User: The target is the archaeal transcription factor Pcc1: MMCLEADERKGIAELKLSKAFYPPKIINNAIKQFKGVKITKKEANGYFHITMKCENSSAEKLALEFCNYVLASMKTSLI

The starting antibody Fv, with heavy (HC) and light (LC) chains each numbered sequentially, is: VH: QVQLKESGPDLVQPSQTLSLTCTVSGFSLTDYDVHWVRQPPGKGLEWVGTLESDGDEYYNSALKSRLSISRDTSKNQVFLKLSSLETEDTAMYYCTRYAAYYRFFGGMDYWGQGTSVTVSS VL: DIQMTQTTSSLSASLGDRVTFSCRASQDIRSGLNWYQQKPDGTVKLLIFYADDLQSGVPSRFSGSGSGTDYSLTIANLEQEDFATYFCQQRRSYPLTFGSGTKLEIK

Structure prediction before any mutation:
């Protein structure tokens, strides 16, 4: 359902999230909540492709925090 | 309309320096790295190198000592210099783009048509 | 440096056939593997990235698979435009490296 790649040298993390599992509203809200991080999203082949650029933190750690926020949001969503 | 176009001399002599230009349009050199790839006649693709948008240089190990890649972002140009030319440097030279932000979940999605370079005395 | 091996230099097949191309890496590349098509006129097109992700605009008859060191490209229901040379490329680490290519010829 999810793949994570990180390049700590560049401070970049890349996420591949299945649209079948992760609702668009949850993803869009999570992107809004992660201030101070440049996040880009594109959609292709049934996936959200998320890129995160971080200057001051581990890229992998930040991407894992994003994923945890998404999962927590799905747990508390109205359904 | 993403485009890349290679230009430079088609015939050069051994020991000279090859100078090629890749002119791009439809995208920014701050969002995409340009890579050079070459193909000797009748052979496969060989990655030559790149100057990444943050200034990091990566070159093919066999060419590294003779190779320089630079750019002029304001002119949408990327330059390849290969010194001390040998006949084995005869190839089709391509420039191609690679997204700076989708390094693993992407690839070389647009290629130039290539420019033929012959190294012969 | 990571070496990419495509041991088959050419394949012959007919329209409508299913063909599979193989690619092996000298070390684990954790799905950091792209596939390219080169037409006889020299034009190059990205087909598959990250082992099995289909590039936008590429027909669904193309698919990728594999993990670790062993990867495959499959074309189902071959069409005339599919007769070309296919290269794998690793994107795990610099220097980037291509396989030697497999030419698909019409039988």
């Amino acid at each position: 359902m999810m793949c994570l790649e990180a390049d700590e040298r560049k401070g970049i993390a890349e996420l591949k999230l299945s649209k079948a599992f992760y609702p668009p509203k949850i993803i869009n809200n999570a992107i809004k909540q992660f201030k101070g991080v440049k996040i880009t999203k594109k959609e292709a082949n049934g996936y959200f492709h998320i890129t995160m650029k971080c200057e001051n933190s581990s890229a992998e750690k930040l991407a894992l925090e994003f994923c945890n926020y998404v999962l927590a949001s799905m747990k508390t969503s109205l359904i | 309309q993403v485009q890349l176009k290679e230009s430079g001399p088609d015939l050069v002599q051994p020991s000279q320096t090859l100078s090629l230009t890749c002119t791009v349009s439809g995208f920014s050199l701050t969002d995409y790295d340009v890579h050079w790839v070459r193909q000797p006649p009748g052979k496969g693709l060989e990655w030559v190198g790149t100057l990444e948008s943050d200034g990091d240089e990566y070159y093919n190990s066999a060419l590294k000592s003779r190779l320089s890649i630079s750019r002029d972002t304001s002119k949408n140009q990327v330059f390849l210099k290969l010194s001390s030319l040998e006949t084995e440097d005869t190839a089709m030279y391509y420039c191609t783009r690679y997204a700076a932000y989708y390094r693993f979940f992407g690839g070389m999605d647009y290629w130039g048509q290539g420019t033929s370079v012959t190294v012969s005395s | 440096d990571i070496q990419m091996t495509q041991t088959t230099s050419s394949l012959s097949a007919s329209l409508g056939d299913r063909v599979t191309f193989s690619c092996r890496a000298s070390q684990d590349i954790r799905s950091g593997l792209n596939w390219y098509q080169q037409k006889p006129d020299g034009t190059v097109k990205l087909l598959i990235f990250y082992a099995d992700d289909l590039q936008s605009g590429v027909p669904s008859r193309f698919s990728g698979s594999g993990s670790g060191t062993d990867y495959s490209l499959t074309i189902a229901n071959l069409e005339q435009e599919d007769f070309a040379t296919y290269f794998c490329q690793q994107r795990r680490s610099y220097p980037l490296t291509f396989g030697s290519g497999t030419k698909l010829e019409i039988k």

All structures and outcomes here are computed predictions, and none comes from an assay.

What does the first trial, LC R92T in CDR-L3, do?

Advisor: Predicted affinity decreases sharply. LC R92 forms a salt bridge with target E5, which a short, neutral threonine cannot make. The variant has no reliable pose, so blaming the lost charge pair is an inference. The starting design remains the running best.

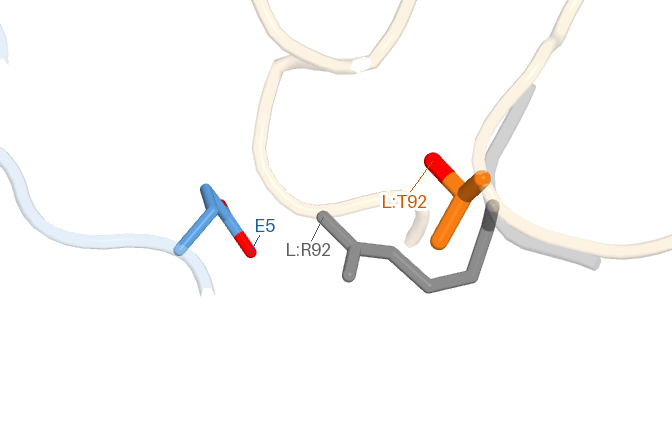
LC R92T near target E5, with the old side chain gray, the new one orange and the target blue. These views use one predicted model apiece and draw its polar contacts as dashes; a bond that most other predictions lack is treated as absent in the text.

User: What about HC Y101R in CDR-H3?

Advisor: It is predicted to be neutral and is not kept. Arginine rests against target T51 as tyrosine does, but loses the backbone hydrogen bond to it. New contacts from HC F105 and LC D53 to target H49 may compensate.

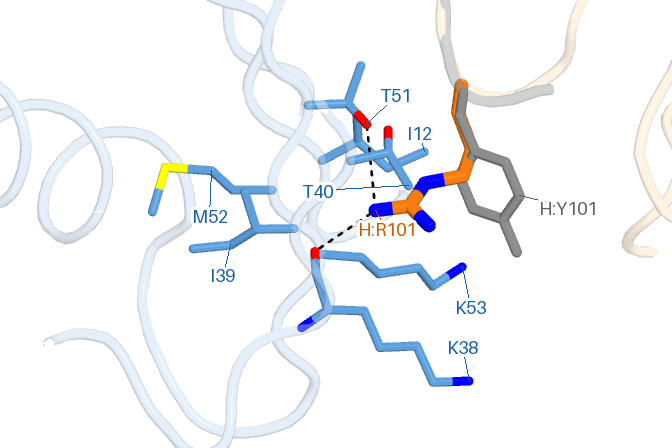
HC Y101R among target I12, K38, T51 and K53.

User: And LC L54E in CDR-L2?

Advisor: This edit is predicted to be harmless, though it brings no gain and is dropped. Both residues make a backbone hydrogen bond with target N45, which probably depends little on the side chain.

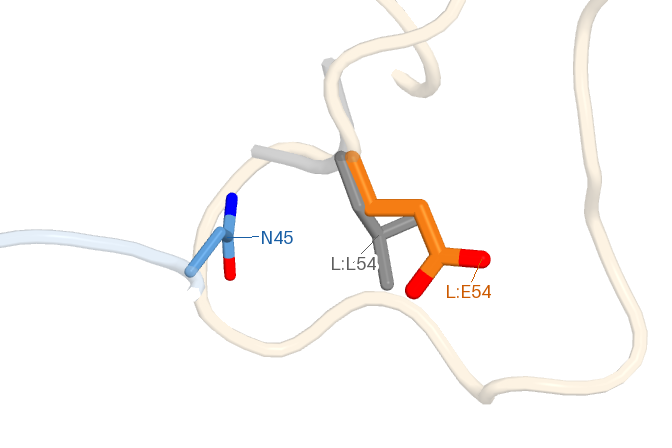
LC L54E beside target N45.

User: How does LC R92Q fare?

Advisor: It underperforms badly in silico, with no dependable pose. Glutamine is longer than threonine but also uncharged, which suggests that target E5 needs a positive partner here, beyond a merely polar one.

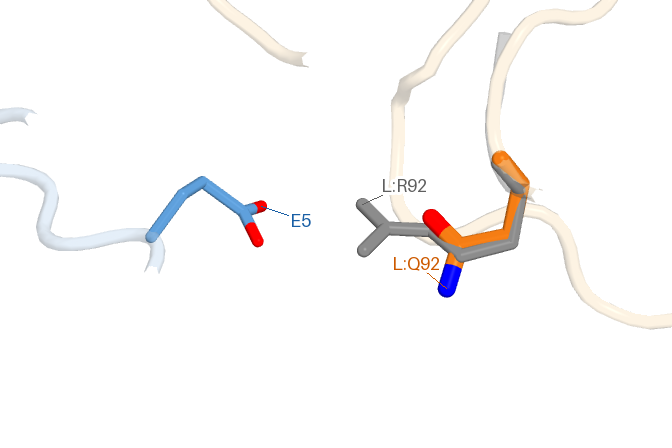
LC R92Q near target E5, overlaid on the earlier design's pose.

User: What happens with HC Y102W in CDR-H3?

Advisor: Predicted affinity increases, making this the running best. Tyrosine hydrogen-bonds to target T40 and lies against K42 and H49. Tryptophan gives up that bond but touches all three, plus target I50 and T51, so its broader ring plausibly covers these strands better. LC D53 also gains a hydrogen bond to target H49, although that appears with the neutral HC Y101R too.

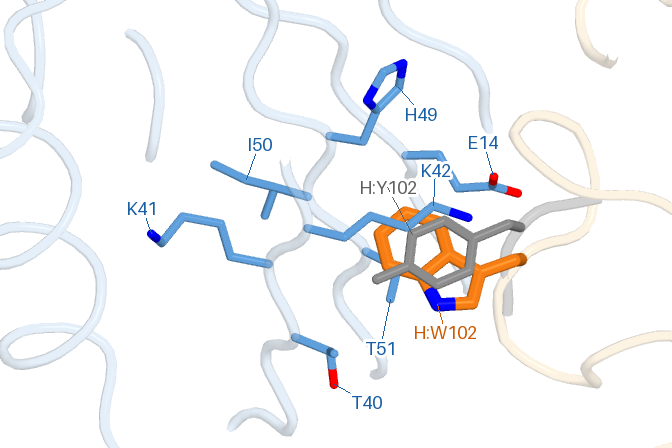
HC Y102W against target T40, K42, H49, I50 and T51.

User: Building on that, what do HC R103H and HC G106L do together in CDR-H3?

Advisor: They are predicted to be very harmful, and the variant cannot be placed with confidence. HC R103 forms a salt bridge with target D7, leans on I12 and has a backbone hydrogen bond with E14, while HC G106 only grazes target K42. Histidine may lose the charge pair, and leucine may crowd the loop, but this trial cannot separate the two.

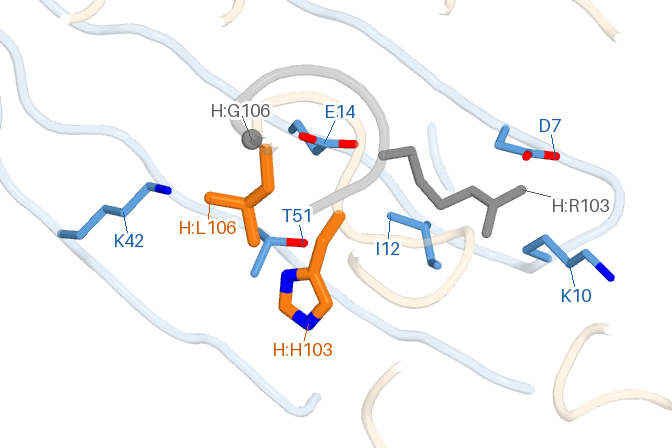
HC R103H and HC G106L with target D7, I12, E14 and K42, overlaid on the earlier design's pose.

User: How about HC Y101T with the framework edit LC F49Y?

Advisor: The pair outperforms the running best in silico, and both edits carry forward. By now HC Y101 lies against target I12, K38 and K53. Threonine sheds those contacts yet keeps the backbone hydrogen bond with target T51, suggesting that the ring is dispensable. LC F49 brushes target K42 and H49, and tyrosine extends this light contact to A44 and N45. Neither edit can take the credit alone.

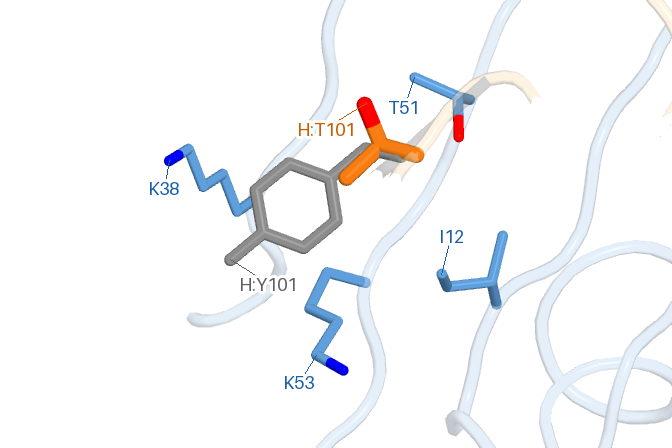
HC Y101T with target I12, K38, T51 and K53.

User: What comes of HC A100I with HC F104L, both in CDR-H3?

Advisor: Predicted affinity decreases steeply. At HC 100, a faint contact shifts from target I12 to E14. HC L104 retains phenylalanine's contacts with target E5 and E14 and adds A6 and D7. Elsewhere, HC W102 leaves target K42 and I50 for L15 and K16, so the loop may sit less favorably because of either edit or both.

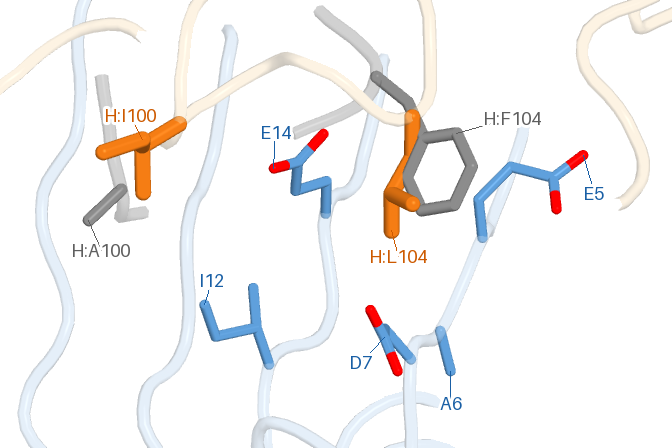
HC A100I and HC F104L near target E5, A6, D7, I12 and E14.

User: And HC D56N in CDR-H2?

Advisor: It is predicted to be strongly deleterious. Aspartate forms a salt bridge with target K10, whereas asparagine only skims R9 and K10. HC R103 also loses contact with target I12. Since the edit hardly changes size, charge is the likely cause.

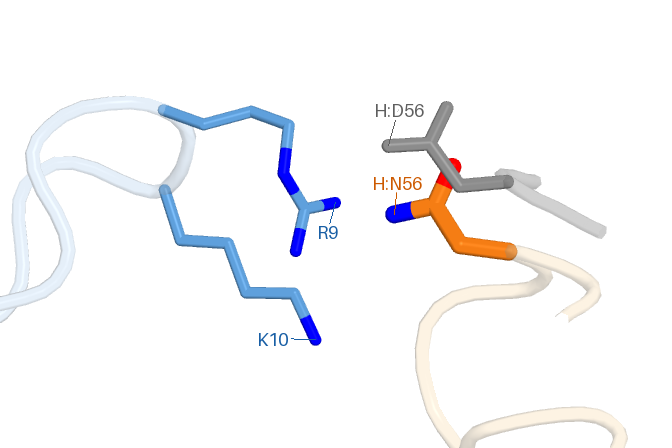
HC D56N beside target R9 and K10.

User: What does LC L96Y in CDR-L3 do?

Advisor: It is predicted to be beneficial and joins the running best. Neither residue touches the target consistently, so direct contacts do not explain the gain. The effect may be indirect: HC E52 gains a salt bridge with target R9, and HC F104 reaches target A6. Meanwhile HC R103 loses packing against target D7 and K10 and nears the like-charged R9.

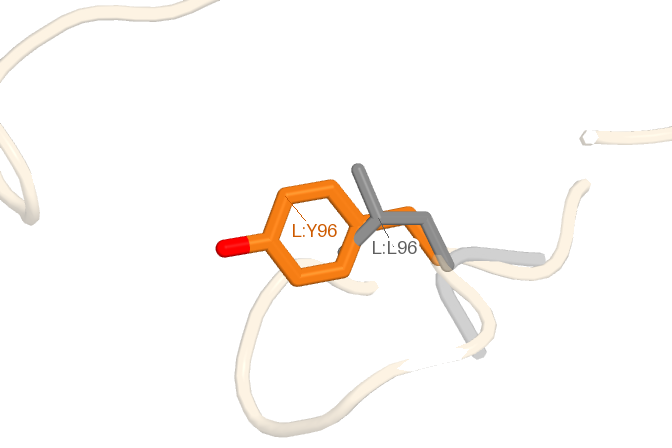
LC L96Y, with no target residue close enough to be drawn.

User: What about LC Y50L with LC D52E in CDR-L2?

Advisor: This variant underperforms by a wide margin in silico and has no trustworthy pose. LC Y50 lies against target C3 and E5 and hydrogen-bonds to E5, while LC D52 pairs with target K16. Leucine removes the ring and hydroxyl, and glutamate holds the same charge farther out. Either could be responsible.

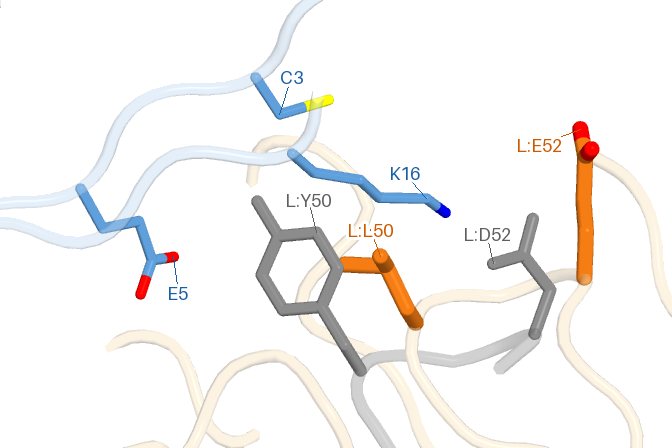
LC Y50L and LC D52E with target C3, E5 and K16.

User: How does HC R103N do?

Advisor: Predicted affinity decreases greatly, and no clear pose emerges. Asparagine lacks the charge and reach that arginine brings to target D7 and I12. Those contacts appear to outweigh any repulsion from target R9.

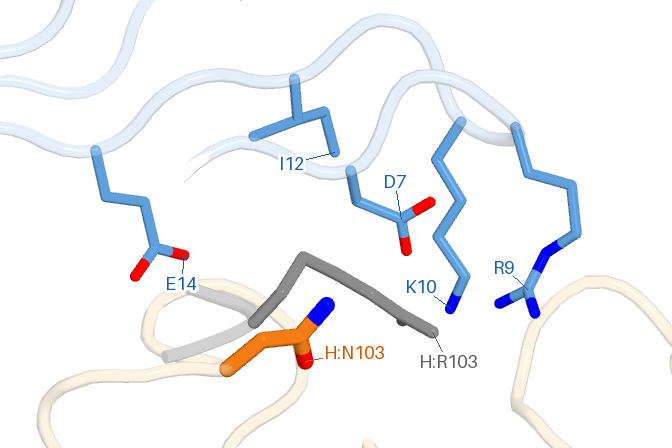
HC R103N among target D7, R9, I12 and E14.

User: And HC F104W?

Advisor: It is predicted to be very harmful. Tryptophan keeps the packing against target E5, A6, D7 and E14, along with the backbone hydrogen bond to E14. The only loss is LC D53's packing against target K16, so the contacts hardly explain so large a drop.

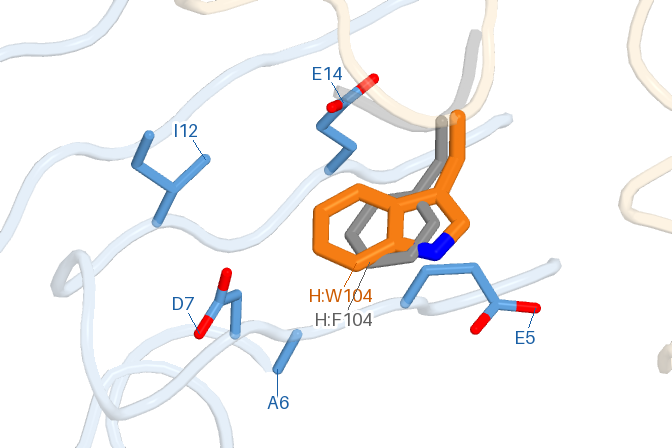
HC F104W against target E5, A6, D7 and E14.

User: What is the effect of HC D54M in CDR-H2?

Advisor: The edit is predicted to be highly deleterious. Aspartate's salt bridge with target K10 disappears, and methionine finds no lasting contact. HC D56 loses its own bridge to that lysine, HC R103 parts from target I12, and LC Y50 from target C3. The acidic residues seem to hold this basic loop as a group.

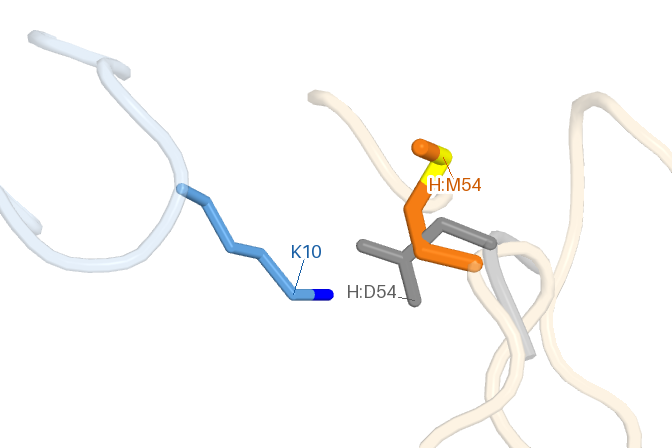
HC D54M beside target K10.

User: How does HC W102F compare?

Advisor: It underperforms the running best in silico. Phenylalanine touches target T40, K42 and H49 but, like the original tyrosine, misses I50 and T51, which supports the value of a larger ring. LC Y49 gains a hydrogen bond to target N45, while the LC D52 bridge to target K16 and the HC R103 contact with target I12 are lost.

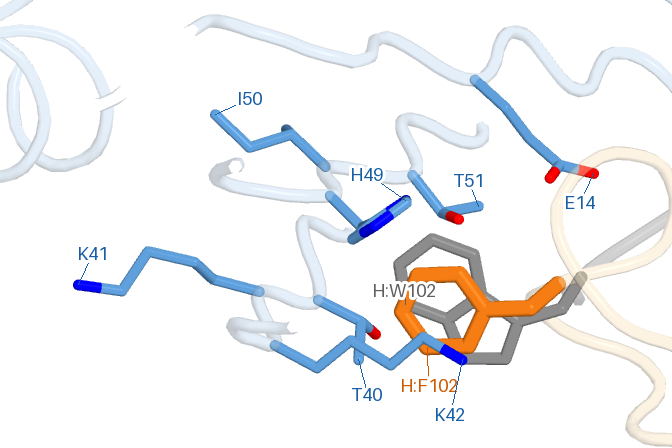
HC W102F with target T40, K42, H49, I50 and T51.

User: What about HC F105Y in CDR-H3 with LC D53Q in CDR-L2?

Advisor: Predicted affinity decreases markedly, leaving the pose uncertain. HC F105 nestles among target E5, E14, L15, K16 and H49, where an added hydroxyl may not fit. LC D53 forms a salt bridge with target K16 that glutamine cannot supply. Each edit's share is unknown.

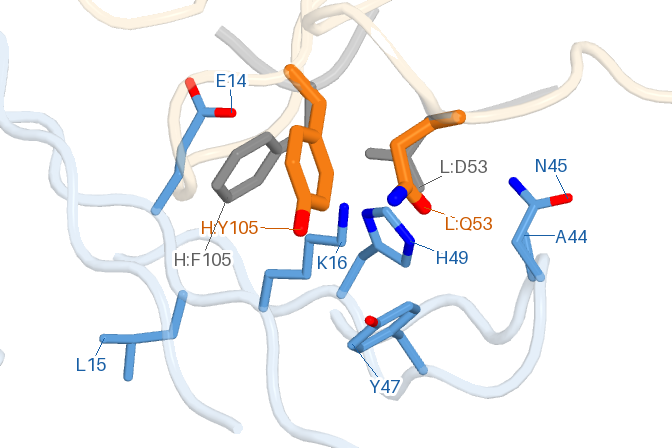
HC F105Y and LC D53Q near target E14, L15, K16 and H49, overlaid on the earlier design's pose.

User: And HC R103P?

Advisor: It underperforms severely in silico, without a credible pose. Like histidine and asparagine, proline cannot match arginine's charge opposite target D7. It also lacks a backbone NH and constrains the loop, which could disrupt the hydrogen bond with target E14.

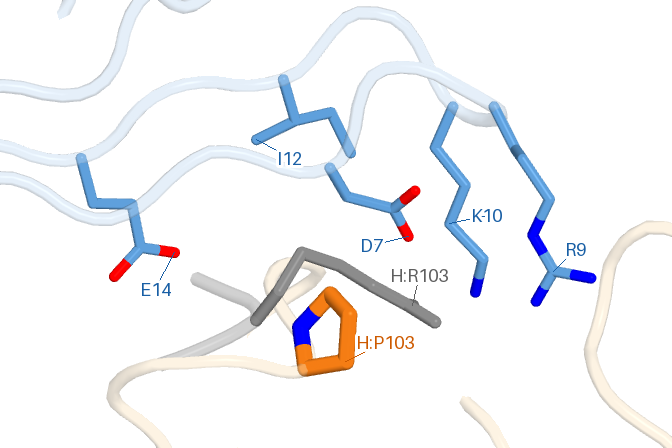
HC R103P among target D7, R9, I12 and E14.

User: Which design is best overall, and what does this target want from a binder?

Advisor: The best design carries HC Y101T, HC Y102W, LC F49Y and LC L96Y: VH: QVQLKESGPDLVQPSQTLSLTCTVSGFSLTDYDVHWVRQPPGKGLEWVGTLESDGDEYYNSALKSRLSISRDTSKNQVFLKLSSLETEDTAMYYCTRYAATWRFFGGMDYWGQGTSVTVSS VL: DIQMTQTTSSLSASLGDRVTFSCRASQDIRSGLNWYQQKPDGTVKLLIYYADDLQSGVPSRFSGSGSGTDYSLTIANLEQEDFATYFCQQRRSYPYTFGSGTKLEIK

It far outperforms the start in silico, and its interface is modelled with moderate confidence.

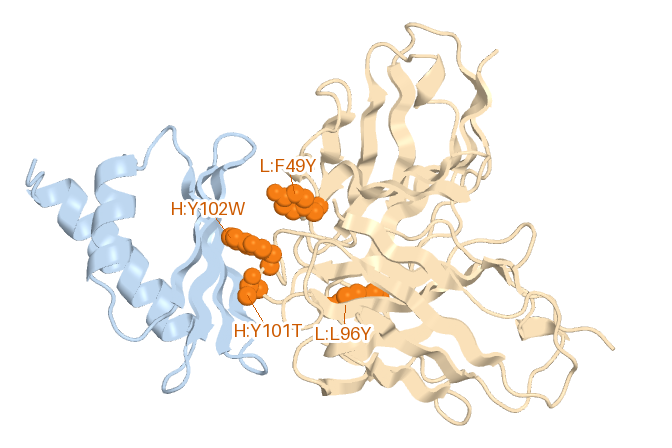
The final complex, with the target pale blue, the binder pale orange and side chains that differ from the start as orange spheres.

The predictions favor a CDR-H3 that lies along the target's strands, with backbone hydrogen bonds to target E14 and T51. They prefer a broad tryptophan at HC 102, arginine at HC 103 facing target D7, and phenylalanines at HC 104 and 105. Matched charges surround this core: acidic HC E52, D54 and D56 meet the target's R9 and K10 loop, LC D52 and D53 meet target K16, and LC R30 and R92 meet target E5. Tyrosines add packing and hydrogen bonds, HC Y58 with target R9 and LC Y50 with target E5. The preferences at HC 105 and LC 50, 52 and 53 rest on paired edits, and those at HC 52, HC 58 and LC 30 on contacts alone.

HC 101 and LC 54 appear more tolerant, and the predictions favor HC T101 together with LC Y49, as well as tyrosine at LC 96, outside the contact surface. They argue against neutralizing salt bridges, shrinking HC W102 or enlarging HC F104.